Our target is an anti-sigma factor antagonist from the Bacteroidota/Chlorobiota group, or possibly one domain of it. Proteins of this family help regulate bacterial transcription by binding anti-sigma factors.

Here is the target's sequence: MKFEIEQDDNVTVMTLKGSKLDTKIAAELKSQFILLSKAGESGHLILDLGSVNFADSSGLSALLLAHRLYRDADKKLILCNMTDRVNKLLEISQLTSVFTISNDKTSALEHIDATA

We start from this 85-residue minibinder: SPYLERLKRSILKLFRGILKALEKAYGLFVKAGNPAAAEIKTHLDSIKKLMKKLKKARTMKEYIRYKGDILFNIFEIMGLIENNN

Modelled complex:
């Protein structure tokens, strides 16, 4: 199982289950982001990266596709539970300012409620 | 804003260097007749167009948007190179 999807109210929570955000899963993730961003009932997206400790360029492009899709749909995307290693990777890749980042799922939900 | 202009100048310098390297890789793919060359070209054209928009950006919101869109295209090309070489 590569990820789990949970939907409640106007929010979808996707939890990645693998340790690597790479070419092997990037295409499936991109497909899910396209479907979720276009489905009216799926709402905002919280992406839990707690299991992830590595990403390559294909993985980073999948995250950026999600960002663009949700921005264009006027929906929120929040990354949460990132490990120090993934946080550092985003920083070196110039991506930290691009994403909305919360500590955990609870904080991400609170951010959505406060800014909705 | 002087801060925004410093950010733009710094990131555009980085992107120009990356673009030169990716254009060289594109040339090698064309010489080899590699079918990925066409998709790489599409992303290169997008990067060039977006860099012009980034240079003209006047707000942090525009800066972040164009930076993100450029980085998306850069990482797409890198994945194409890695997966088709």

The site is mostly helical. One stretch of the target offers Ser57, Leu60, Ser61, Leu64 and Leu65, followed by the positively charged Arg68 and Arg71. Another offers Ser93, Leu95, Ser97 and Val98, with Gln94 in a loop, while Lys30 and Asp56 add further charges. The binder meets this surface mainly with its third helix, assisted by its first.

Everything we will see, structures and outcomes alike, is computed rather than measured. In each round, a script makes a mutation in the best design so far, which we call the reference, and we compare the two.

## Round 1: Glu76 to Ala

We begin with the binder's Glu76, on the third helix, and cut it back to Ala. The glutamate forms a salt bridge with the target's Lys30 and lies against Ser61, to which it also hydrogen-bonds.

The mutant ranks worse. Alanine only grazes Ser61, and the binder's Phe72 loses that serine too. The binder's Asn83 finds hydrogen bonds to the target's Thr23 and Ser58, but these apparently cannot replace what the carboxylate provided.

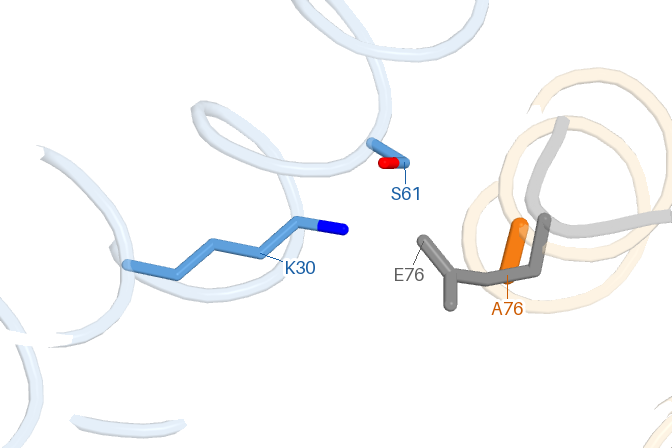
Glu76 to Ala beside the target's Lys30 and Ser61, with the old side chain in gray, the new one in orange and target residues in blue. Only one of the repeated predictions is pictured each time, with dashes for its possible hydrogen bonds; the description keeps to bonds found in a majority of the models.

## Round 2: Asn85 to Ser

Next, Asn85 becomes Ser. This loop residue ends the binder chain and has no lasting contact with the target.

The ranking is essentially unchanged, and we keep the reference. Serine stays clear of the target as well, so exchanging small polar residues here probably matters little.

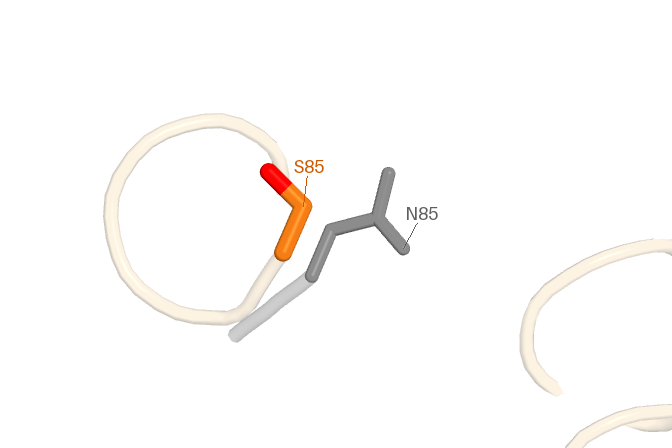
Asn85 to Ser, with no target residue near enough to show.

## Round 3: Phe75 to Leu

The binder's Phe75, on the third helix, rests against the target's Ser57, Leu60, Ser61 and Leu64. We change it to Leu.

The modelled interface deteriorates. Leucine keeps the other partners but no longer reaches Leu64, and the binder's Asp69 gains a salt bridge to the target's Arg68. It seems that being hydrophobic is not enough, and that this patch needs the ring's breadth.

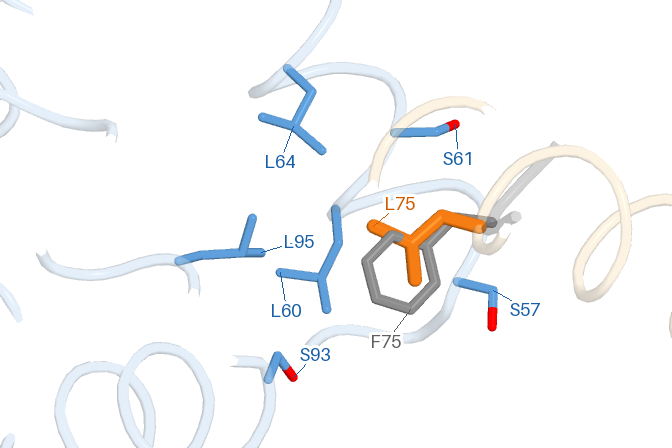
Phe75 to Leu among the target's Ser57, Leu60, Ser61, Leu64, Ser93 and Leu95.

## Round 4: Glu76 to Leu

Now Leu replaces Glu76, the binder's link to the target's Lys30 and Ser61.

This design comes out behind in the prediction. Leucine merely brushes Ser61, and the binder's Phe72 and Ile64 lose their packing against the target's Ser61 and Val98 respectively, although polar contacts appear elsewhere. Since both a small and a larger nonpolar residue fall short, the likely requirement is glutamate's charge and ability to accept hydrogen bonds.

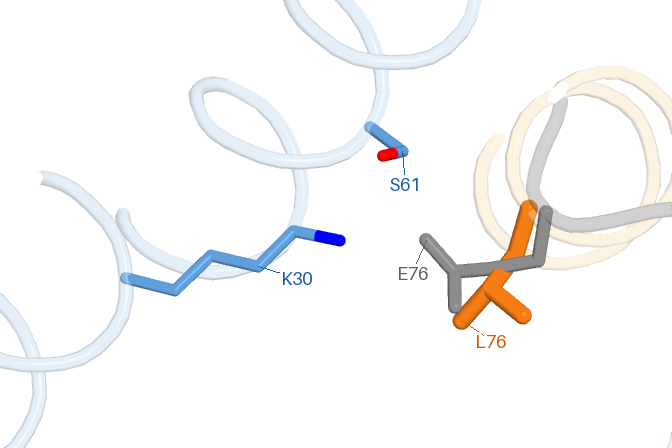
Glu76 to Leu near the target's Lys30 and Ser61.

## Round 5: Ile74 to Lys

Ile74 also sits on the binder's third helix, but makes no consistent contact with the target. We turn it into Lys.

The mutant ranks higher and becomes the reference. The contacts do not explain why: lysine does not engage the target either, and the binder's Ile64 actually loses touch with the target's Val98. Perhaps a charged side chain suits this spot on the binder better, but that is a guess.

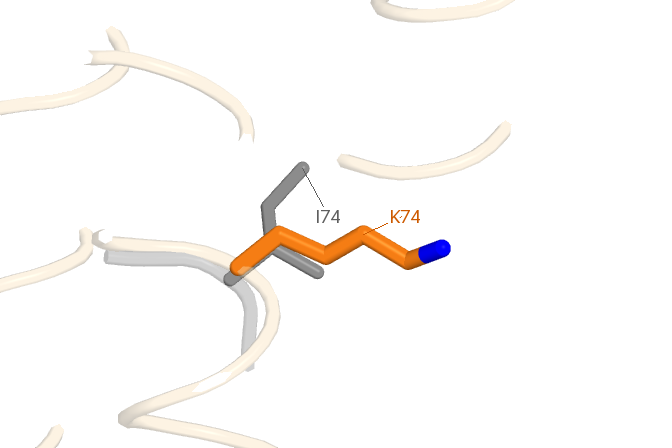
Ile74 to Lys, with no target residue close enough to be drawn.

## Round 6: Ile11 to Arg

On the binder's first helix, Ile11 nestles against the target's Gln94. The mutation is to Arg.

Here the design ranks far worse. Arginine keeps the contact and even adds a hydrogen bond to Gln94, while the binder's Ile64 regains the target's Val98. However, the binder's Leu14 and Lys67 both stop packing against Gln94. The long, charged side chain probably disturbs a snug arrangement around the glutamine.

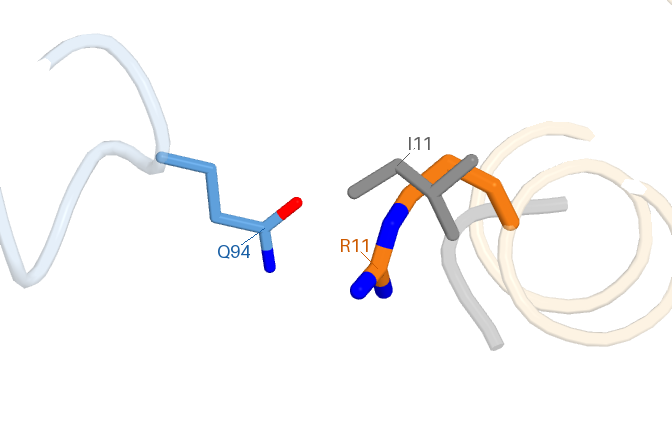
Ile11 to Arg next to the target's Gln94.

## Round 7: Leu71 to Trp

Back on the third helix, the binder's Leu71 lies against the target's Gln94 and Leu95. We enlarge it to Trp.

The modelled interface deteriorates sharply. Tryptophan keeps Leu95 and reaches the target's Ser93, hydrogen-bonding to its backbone. But it gives up Gln94, and the binder's Ile11, Leu14 and Lys67 all lose their packing there too. The bulky ring seems to pry this region apart.

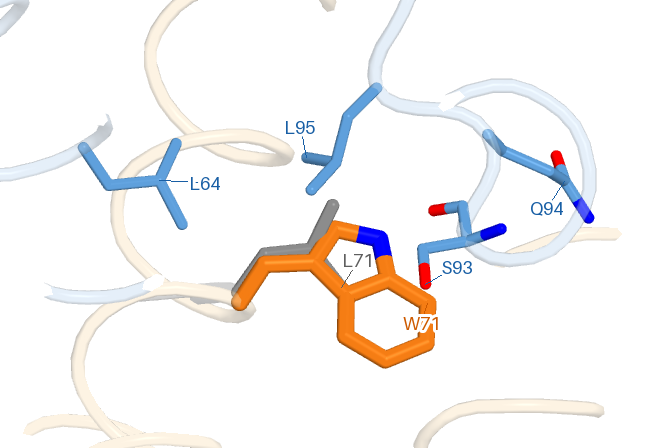
Leu71 to Trp amid the target's Leu64, Ser93, Gln94 and Leu95.

## Round 8: Leu71 to Lys

The same leucine, with its contacts to the target's Gln94 and Leu95, now becomes Lys.

This mutant comes out far behind in the prediction. The model cannot settle on a reliable placement for the binder, so we have no new contacts to interpret. A plausible cause is the cost of burying a charge beside the target's Leu95.

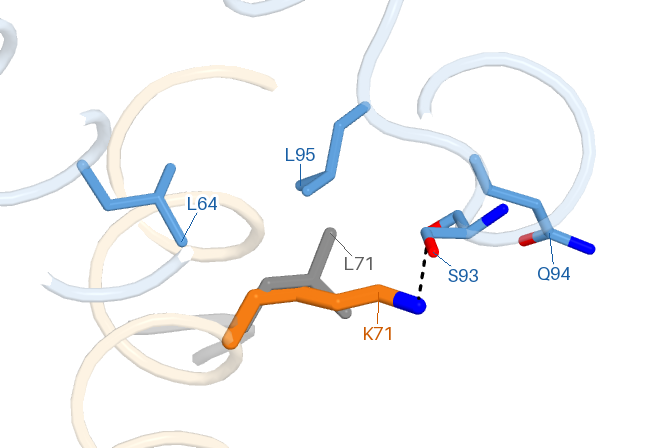
Leu71 to Lys, shown with the target's Leu64, Ser93, Gln94 and Leu95.

## Round 9: Phe75 to Ala

In the current reference, the binder's Phe75 touches the target's Ser93 as well as Ser57, Leu60, Ser61 and Leu64. We reduce it to Ala.

The design ranks lower. Of those partners only Ser61 remains, though the binder's Asn83 picks up the target's Thr23. As with leucine, the smaller side chain presumably leaves part of the patch uncovered.

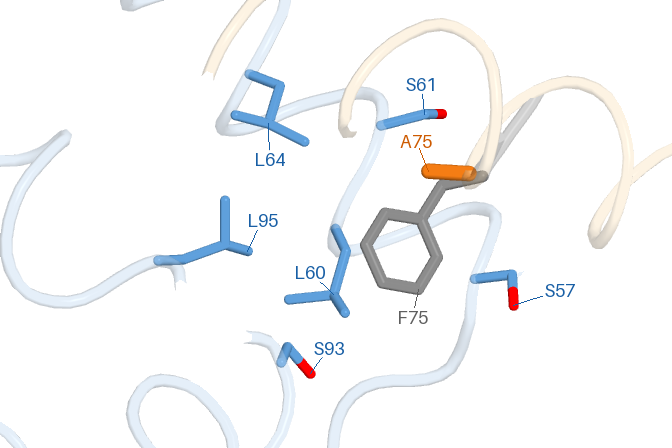
Phe75 to Ala facing the target's Ser57, Leu60, Ser61, Leu64, Ser93 and Leu95.

## Round 10: Asp69 to Gly

The binder's Asp69, on the third helix, now forms salt bridges with the target's Arg68 and Arg71. We replace it with Gly.

Against the reference, this ranks worse. Glycine offers the arginines nothing. The binder's Phe72 also loses the target's Arg68, and its Glu82 loses a hydrogen bond to the target's Ser57. The missing charge is the likely cause, though glycine may also loosen the helix.

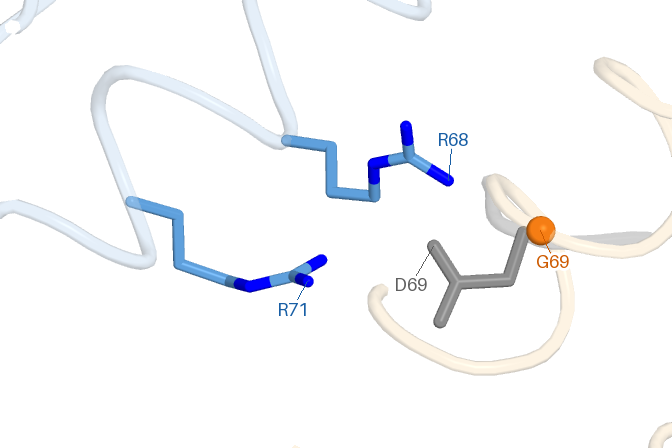
Asp69 to Gly opposite the target's Arg68 and Arg71.

## Round 11: Lys67 to Arg

Lys67, on the binder's third helix, lies along the target's Gln94 and hydrogen-bonds to its backbone and to Ser97. We substitute Arg.

The mutant ranks much lower. Arginine keeps the bond to Ser97 but loses its hold on Gln94, as does the binder's Ile11, and new packing elsewhere does not compensate. The charge is the same, so shape probably decides it: lysine's compact tip may fit where arginine's broad one cannot.

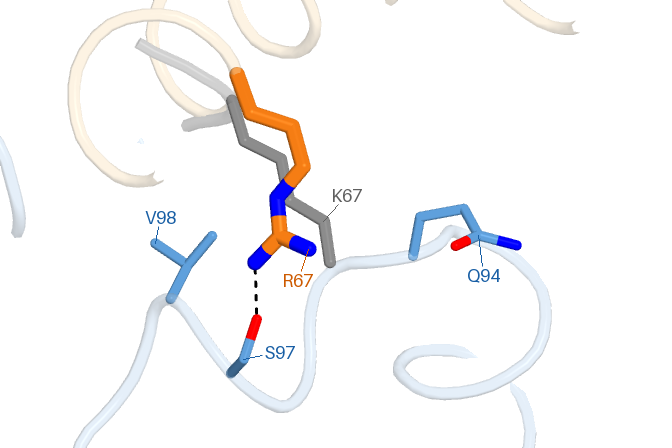
Lys67 to Arg by the target's Gln94, Ser97 and Val98.

## Round 12: Leu71 to Phe

This time Phe takes the place of the binder's Leu71, against the target's Gln94 and Leu95.

The prediction puts it far behind. Phenylalanine retains only Leu95, and the binder's Ile11, Leu14 and Lys67 again stop packing against Gln94. Taken with tryptophan and lysine, this suggests a position that needs a nonpolar side chain of about leucine's size and shape.

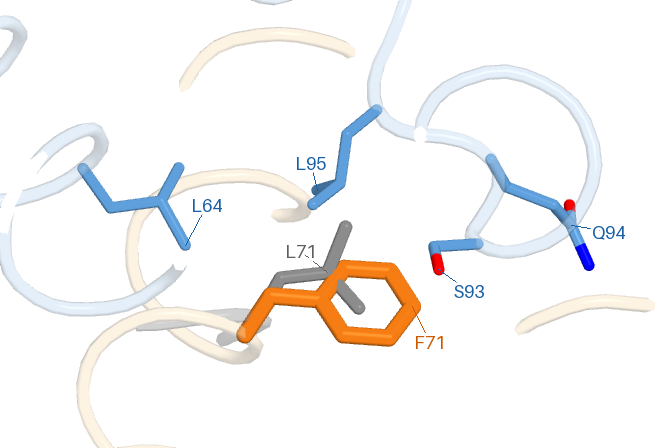
Leu71 to Phe surrounded by the target's Leu64, Ser93, Gln94 and Leu95.

## Round 13: Gly68 to Ala

The binder's Gly68, within the third helix, only skims the target's Leu64 and Val98. Changing it to Ala adds a methyl group.

The modelled interface improves, and this design, which retains Lys74, becomes the reference. Alanine settles against Val98 and the binder's Ile64 regains that valine, although its Phe72 loses the target's Arg68. The methyl probably fills a small gap, and alanine also favors a helix more than glycine does.

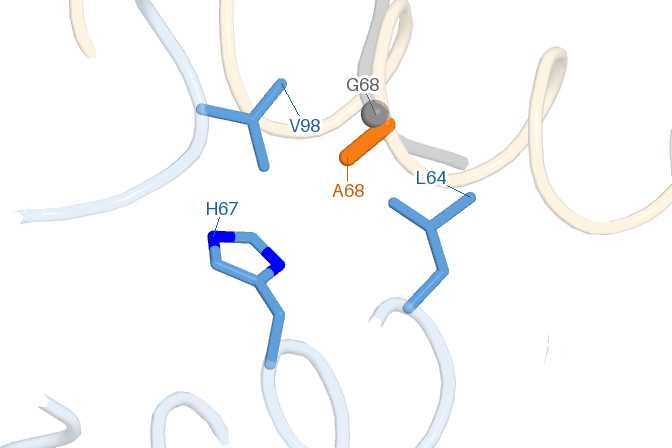
Gly68 to Ala near the target's Leu64, His67 and Val98.

## Round 14: Ala68 to Leu

We take that Ala68, resting against the target's Val98, and grow it to Leu.

The result ranks far lower. Leucine touches both Val98 and the target's His67, but its neighbors pay. The binder's Ile64 loses Val98, its Lys67 loses the hydrogen bond to Ser97, and its Asp69 loses the salt bridge to the target's Arg71. There appears to be room for a methyl, whereas leucine wedges the surfaces apart.

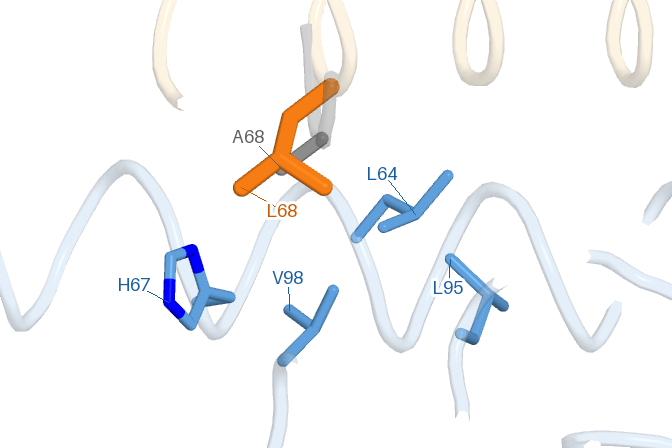
Ala68 to Leu with the target's Leu64, His67, Leu95 and Val98.

## Round 15: Glu23 to Gln

Glu23, on the binder's first helix, has no persistent partner on the target. It becomes Gln.

The two designs rank about level, and the reference stays. Glutamine finds no partner either, so this charge seems to contribute little to the interface.

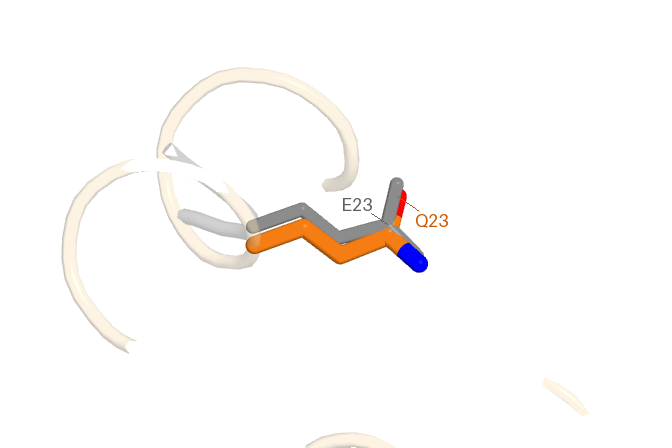
Glu23 to Gln, with no target residue within range to show.

## Round 16: Asp69 to Trp

At this stage the binder's Asp69 forms its salt bridge with the target's Arg71 alone. We put Trp in its place.

The mutant comes out behind in the prediction. Tryptophan leans on the target's Leu65 and Arg68, but the salt bridge is gone, and the binder's Lys67 and Phe75 lose packing with Gln94 and Ser93 respectively. Glycine and tryptophan differ greatly in size yet both fall short, which points to the negative charge as what matters.

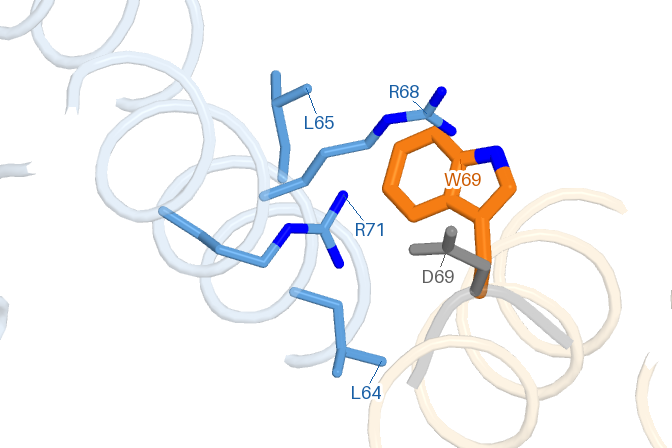
Asp69 to Trp alongside the target's Leu64, Leu65, Arg68 and Arg71.

## Round 17: Arg65 to His

The binder's Arg65, on the third helix, lies against the target's Arg71, bringing positive charges together. We change it to His.

The ranking hardly moves, so the reference stands. Histidine keeps the packing and replaces the like-charge pairing with a hydrogen bond to Arg71. That looks favorable, and the contacts leave the lack of gain unexplained.

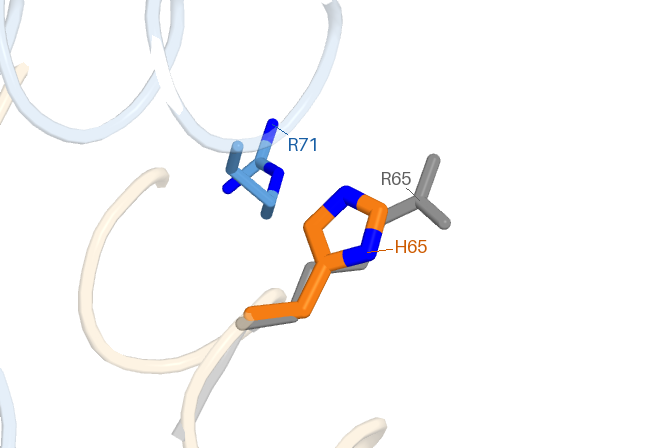
Arg65 to His beside the target's Arg71.

## What the target asks for

The best design is the one from round 13, carrying Ile74 to Lys and Gly68 to Ala. It ranks far better than the starting design, and its interface is predicted with confidence.

Here is its sequence: SPYLERLKRSILKLFRGILKALEKAYGLFVKAGNPAAAEIKTHLDSIKKLMKKLKKARTMKEYIRYKADILFNKFEIMGLIENNN

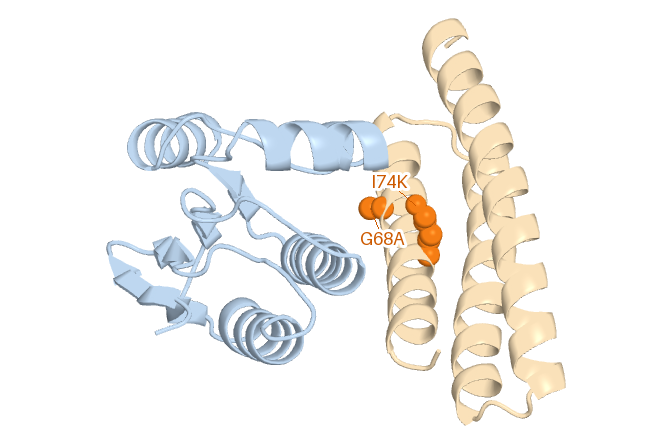
The whole final complex, with the target in pale blue, the binder in pale orange and the side chains that differ from the start as orange spheres.

So what do the predictions favor? Above all, they favor a close fit around the target's Gln94, built from the binder's Ile11, Leu14, Lys67 and Leu71. Position 71 prefers leucine to an aromatic or a lysine, and arginine is best avoided at 11 and 67, even where it offers a hydrogen bond.

Along the rest of the binder's third helix, size must match the space. Position 68 favors alanine against the target's Val98, with glycine apparently too small and leucine too large. Position 75 favors a broad phenylalanine over the patch around the target's Leu60 and Leu64. The binder's Phe72 and Ile64 add packing, though neither was varied.

The predictions also favor acidic side chains at binder positions 69 and 76, facing the target's Arg71 and Lys30. Away from the interface, lysine is preferred to isoleucine at 74, while the changes tried at 23 and 85 make little difference. What to avoid is a mutation that gains a contact of its own while dislodging those of its neighbors.